Designing a minibinder for a halobacterial PRC-barrel protein

The target is a PRC-barrel domain-containing protein from Halobacteria, possibly a single domain of it.

Target sequence: MCATFTAEDEGKDVVNDNGDQIGIVTEVDAGTAYVDPDPNVTDTFKSQLGWGDADEEAYPLDENNVKAVTDREIRLKRL

Starting binder: SSAAERAALRKREEERVKDLLSDYISWVRAAEKKHPELESLRMRLRRMKIELVRRKKEMSDEEFRRFKREVEEFVRRVEREVRKALQ

This is the structural model for those sequences.
Amino acid sequence: MCATFTAEDEGKDVVNDNGDQIGIVTEVDAGTAYVDPDPNVTDTFKSQLGWGDADEEAYPLDENNVKAVTDREIRLKRL
Amino acid sequence: SSAAERAALRKREEERVKDLLSDYISWVRAAEKKHPELESLRMRLRRMKIELVRRKKEMSDEEFRRFKREVEEFVRRVEREVRKALQ
């Protein structure tokens, strides 16, 4: 039903619905992808993804925000 | 087979280098709280980690060995700089 990630997804770009770079998957642990955000991502957009509380190196990606997964990227739904 | 064994070894080495970078990033981040001049070390470690995860599937074994040596050399420098700052 929801996407479950594996180590094969490490290195994929995470992009918003418009195709803008949001970050990169740097770790997958227990099926959860962790995203190192692009420096250009606004605090508002990070907050919409649940990434707003602490200054972290990488944040867990909520699978419910995922629209599609390809060989090279994870595309997010419109927020 | 021999090819499968080499591929499995390469994947384990990739993960080991990624974990090494993650450990040092965490250590520098903690030290940065009192020594903000260390930020450049963490940012370079971060760039190395991103390079690894983006390019690991495309790196030849020779390219990976060079990358691994570069990481190991830089980590030794990070270790010296952080210990010096914490003194």

Every structure and outcome here is a computer prediction, untested by experiment.

1. What does R46N do to the binder's second helix, where R46 lies against target D36 and forms a salt bridge with it? Predicted binding is about the same, so the starting design remains the incumbent, the best so far. N46 hydrogen bonds to D36, which suggests that a neutral polar contact can stand in for the charged one.

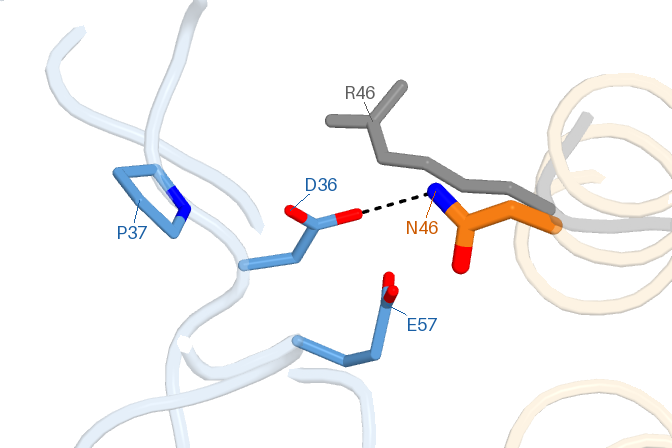
R46N near target D36, P37 and E57, with the old side chain in gray, the new one in orange and target residues in blue. The close-ups each come from a single predicted structure, whose polar contacts are dashed; only those that persist from model to model count as bonds in the text.

2. Further along that helix, R54 forms a salt bridge with target D13 and rests on I24, so how does R54Y fare? It is a far poorer predicted binder, with no reliable placement on the target. Tyrosine cannot supply the positive charge, and its rigid ring may fit badly where a flexible side chain lay.

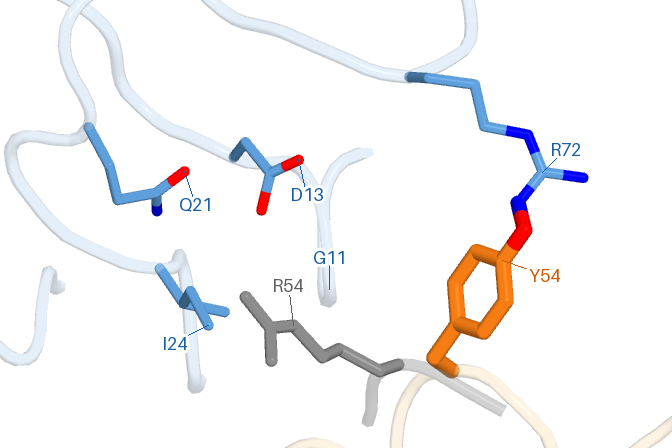
R54Y near target G11, D13, Q21 and I24.

3. What comes of K11R, I25L and E32Q together in the first helix, where K11 pairs with target E8, I25 leans on target E57, and E32 has no stable contact? The result is a better predicted binder and becomes the incumbent. Neither R11 nor Q32 holds a steady contact in this model, and L25 only grazes E57. The contacts do not explain the gain, and no single swap can be credited.

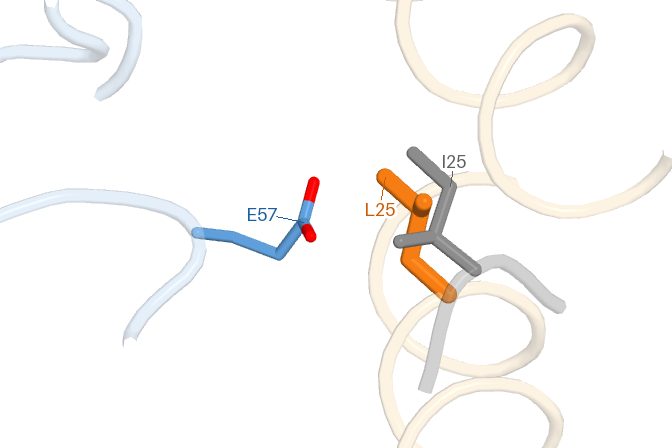
I25L beside target E57.

4. Next come E14Y, in the first helix, and K56F, in the second: what happens when E14 has no lasting contact but K56 forms a salt bridge with target E10? This makes a better predicted binder, and both swaps carry forward. Y14 now hydrogen bonds to E10 and binder K18 settles against it, while F56 makes no steady contact and binder R29 lets go of target D55. The new contacts at E10 may offset the lost bridge.

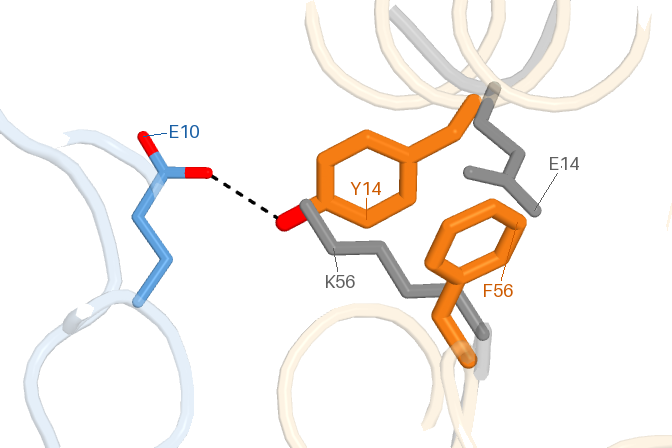
K56F and E14Y around target E10.

5. With Y14 hydrogen bonded to target E10, what follows from Y14E alone? Predicted binding is far poorer, and the incumbent stays. E14 finds no stable partner, and its negative charge is probably unwelcome near E10. Since F56 is still present, this round shows that the tyrosine matters in this background.

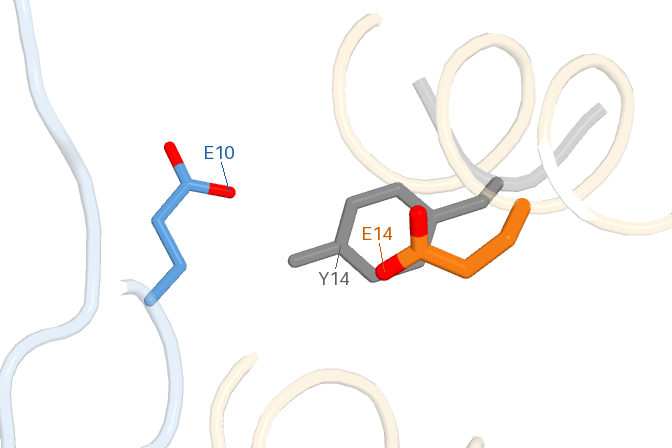
Y14E beside target E10.

6. In the incumbent, R29 bridges to target E57, K49 bridges to target E27 and E57 while lying on T26, and I50 brushes target I24, T26 and D36. How do R29Y, K49L and I50D work out? They give a far poorer predicted binder whose position on the target is uncertain. Removing two positive charges and adding a negative one probably suits this acidic surface badly, though the effects cannot be separated.

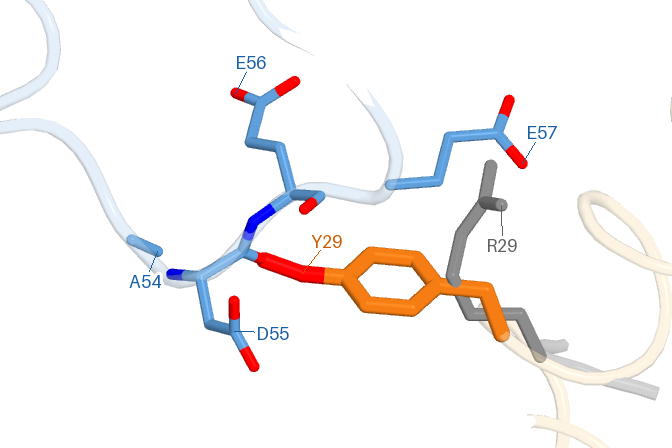
R29Y near target A54, D55, E56 and E57.

7. What about L25M, given that L25 now rests against target E57? The prediction is essentially unchanged, and leucine stays. M25 lies on the same residue, and binder R29 picks up contact with target D55. These two similarly sized nonpolar side chains seem to do the same job.

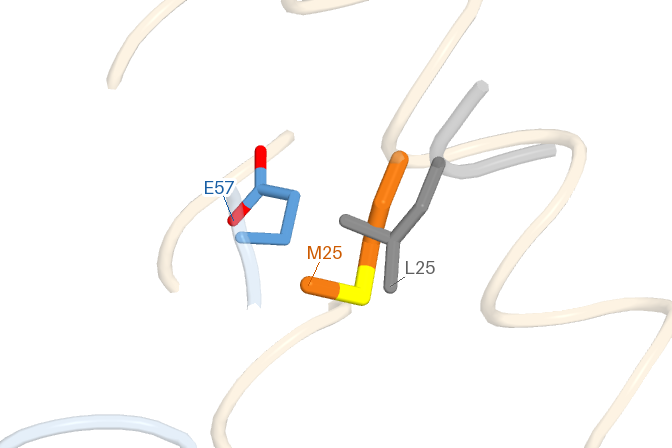
L25M beside target E57.

8. How does the binder respond to Y14K with R54V, when Y14 hydrogen bonds to target E10 and R54 engages target D13 and I24? The pair makes a poorer predicted binder and is dropped. K14 forms a salt bridge with E10, and binder R29 gains one with target D55. V54 touches target G11 and I24 but cannot pair with D13. That loss is a plausible cause, although losing the tyrosine could also contribute.

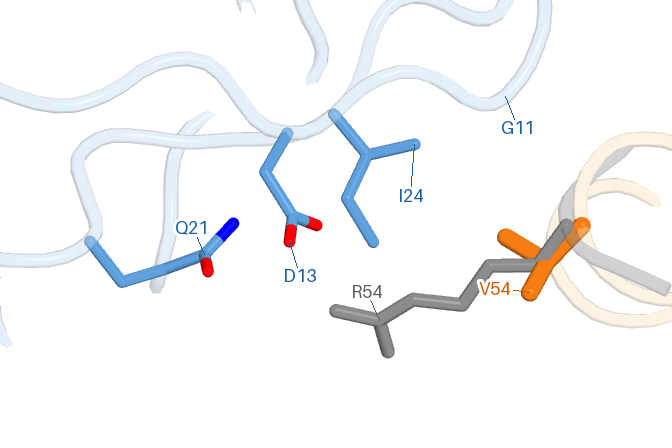
R54V near target G11, D13, Q21 and I24.

9. K49 reaches target T26, E27 and E57, and R54 reaches target D13 and I24, so where do K49D and R54S lead? They lead to a far poorer predicted binder, with no dependable docking arrangement. Aspartate would put a negative charge near two glutamates, and serine is short and uncharged. Either could disrupt the second helix's hold.

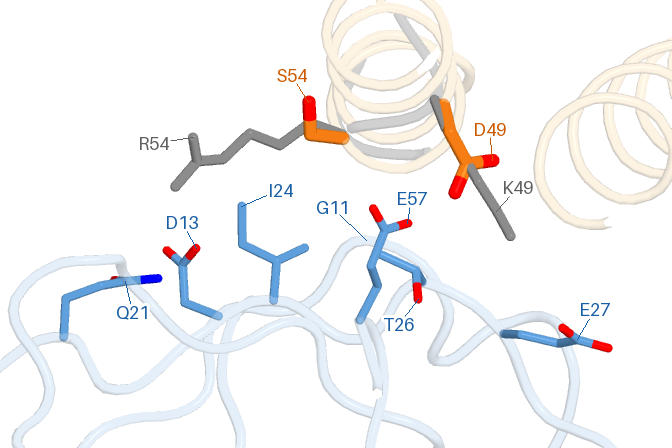
R54S and K49D near target D13, I24, T26, E27 and E57.

10. L9, E39 and E79 sit one in each binder helix, none in steady contact with the target. What is the effect of L9R, E39Q and E79D? Predicted binding holds about level, and the swaps are not kept. The new residues also stay clear of the target, which likely explains the indifference. A salt bridge appears between binder E58 and target R72 without evident benefit.

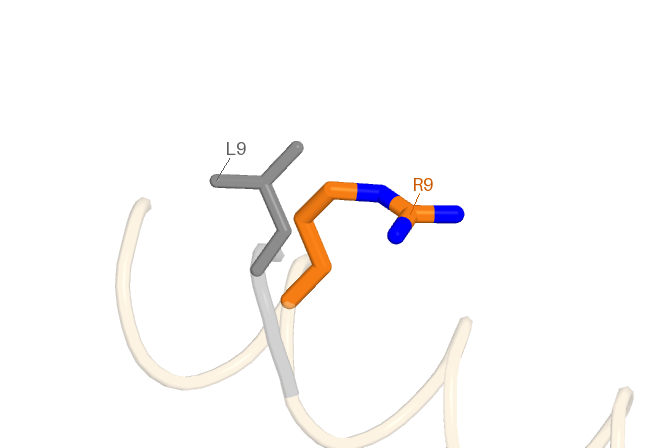
L9R, with no target residue near enough to be drawn.

11. Back in the first helix, where L25 lies on target E57, what does L25W bring? A better predicted binder emerges and takes over as the incumbent. W25 spreads across target E56 and E57. Binder S22 gains a hydrogen bond to E57, R42 a salt bridge to target D55, and V53 a contact with target I24, though K18 no longer presses against target E10. The broad ring probably covers this loop more fully than leucine or methionine can.

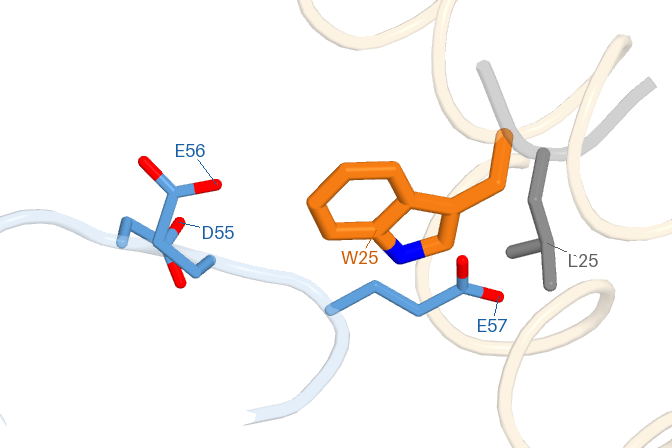
L25W near target D55, E56 and E57.

12. With the second helix's R42 now paired to target D55, how does R42F turn out? It is a poorer predicted binder, so arginine stays. F42 makes no sustained contact. Binder K18 gains a hydrogen bond to the backbone of target T26 and K49 leans on target E57, but these apparently do not make up for the missing charge pair.

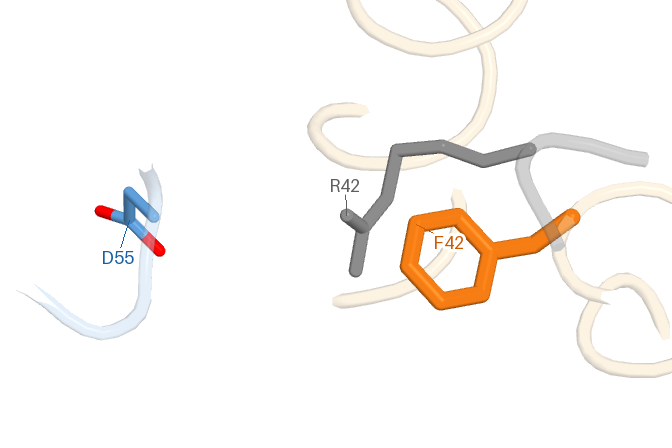
R42F beside target D55.

13. Binder D19 sits near the like charge of target E27, R29 hydrogen bonds to the backbone of target D55, and R54 engages target D13 and I24. What do D19Y, R29Y and R54K add up to? Predicted binding barely moves, and the incumbent stands. Y19 lies against E27 and hydrogen bonds to it, Y29 rests on D55, and K54 keeps the D13 bridge while touching G11 and I24. Binder R11 and R42 lose their salt bridges, so gains and losses may cancel.

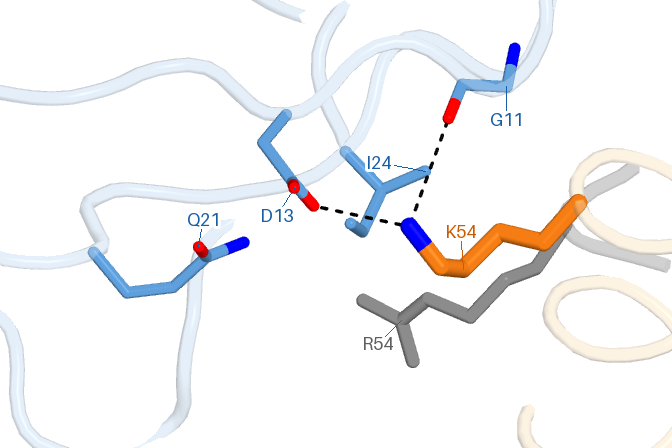
R54K near target G11, D13, Q21 and I24.

14. What happens with K49Y and K57R, when K49 bridges to target E27 and E57, and K57 holds target E8 by both side chain and backbone? The design is a far poorer predicted binder. Y49 lies on target T26 with neither bridge, and R57 keeps only the backbone hydrogen bond. Binder K18 also loses target E27, and W25 slips off target E56. The broken charge pairs are a likely cause, but neither swap can be singled out.

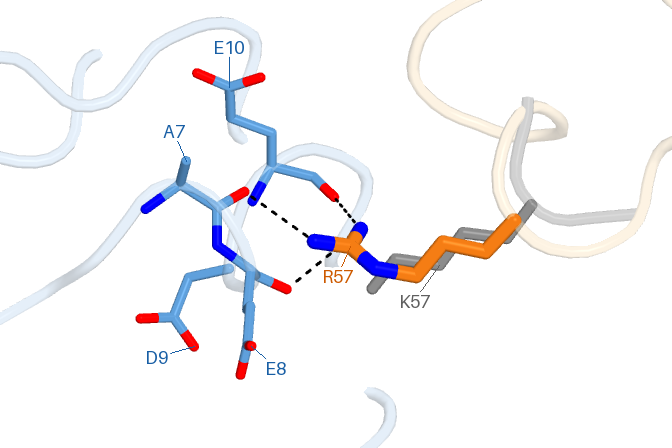
K57R near target A7, E8, D9 and E10.

15. W25 covers target E56 and E57, so how does W25I, restoring the starting residue, compare? It yields a poorer predicted binder, and tryptophan is retained. I25 reaches only E57. Binder S22 and K49 lose their polar links to that residue, and V53 leaves target I24. The large ring seems to help seat its neighbors as well as adding contact of its own.

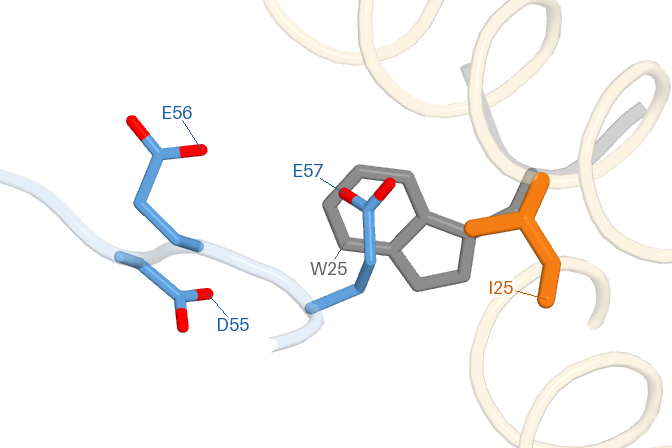
W25I near target D55, E56 and E57.

16. R11 pairs with target E8, K18 with target E10 and E27, and R46 with target D36, while also hydrogen bonding to the backbone of P37. What results from R11Y, K18E and R46I? Predicted binding is far poorer, and the binder docks differently. Y11 contacts target D38 and N40, I46 lies on target G11, and E18 lands near the like charge of target D13. Losing three positive charges probably removes much of what oriented the helices.

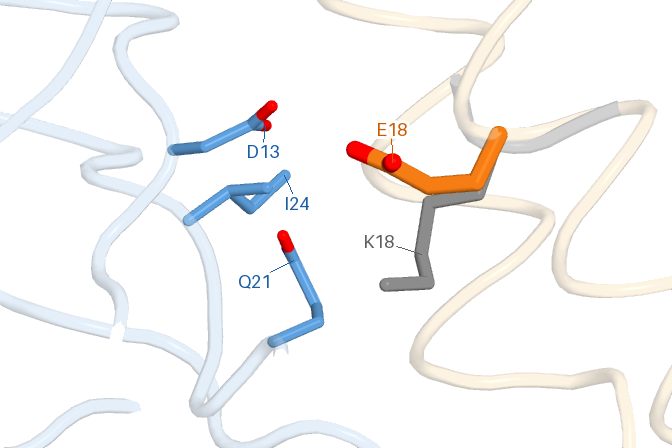
K18E near target D13, Q21 and I24, with the earlier binder superimposed.

17. How about K18V with K57R, where K18 spans target E10 and E27, and K57 grips target E8? This is a far poorer predicted binder. V18 has no steady contact, R57 merely rests against E8, and binder R11 shifts from E8 to E10. Lost salt bridges plausibly account for the decline. K57R is never tried alone, but in both of its rounds arginine fails to reproduce lysine's bridge.

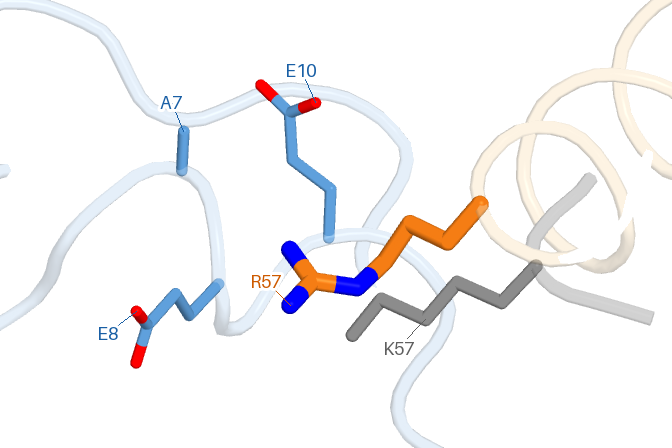
K57R near target A7, E8 and E10.

18. In the second helix, V53 nestles against target G11, I24 and T26, so what does V53M do? It produces a far poorer predicted binder that cannot be placed with confidence, and the incumbent remains. Glycine has no side chain, which lets the helix approach closely here. The longer methionine probably crowds that snug fit.

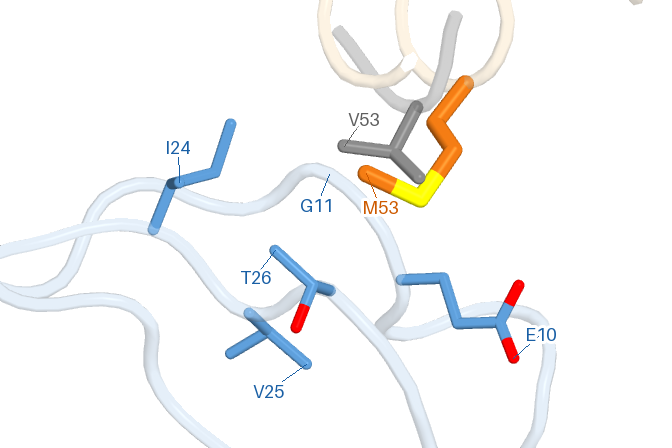
V53M near target G11, I24, V25 and T26.

The best design overall comes from round 11 and carries K11R, E14Y, I25W, E32Q and K56F. It is a far better predicted binder than the starting design, and its interface is modelled with confidence.

Final binder: SSAAERAALRRREYERVKDLLSDYWSWVRAAQKKHPELESLRMRLRRMKIELVRRFKEMSDEEFRRFKREVEEFVRRVEREVRKALQ

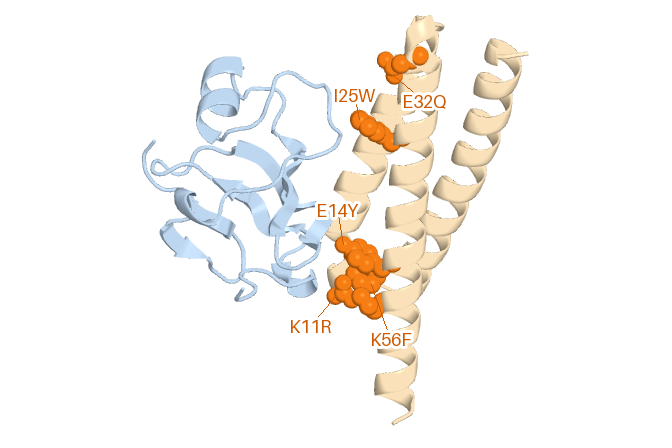
The final complex, with the target in pale blue, the binder in pale orange and side chains that differ from the start as orange spheres.

Against this acidic target, the predictions favor two helices bearing positive side chains around a compact nonpolar contact. Binder R11 and K57 pair with target E8, K18 with E10 and E27, R42 with D55, K49 with E27 and E57, and R54 with D13. Single swaps support keeping R42 and R54, while the evidence for the others comes from combined swaps. Binder position 46 tolerates neutral asparagine opposite target D36, and lysine at 54 preserves the bridge to target D13.

The favored nonpolar contact is a small valine at binder position 53 against target G11, I24 and T26, with binder I50 also on I24. Aromatic residues are favored at two places in the first helix: tyrosine at 14, hydrogen bonding to target E10, and tryptophan at 25, covering target E56 and E57. The predictions argue against a longer side chain at 53, phenylalanine at 42, tyrosine at 54, new negative charges facing the target, and removing several salt bridges at once.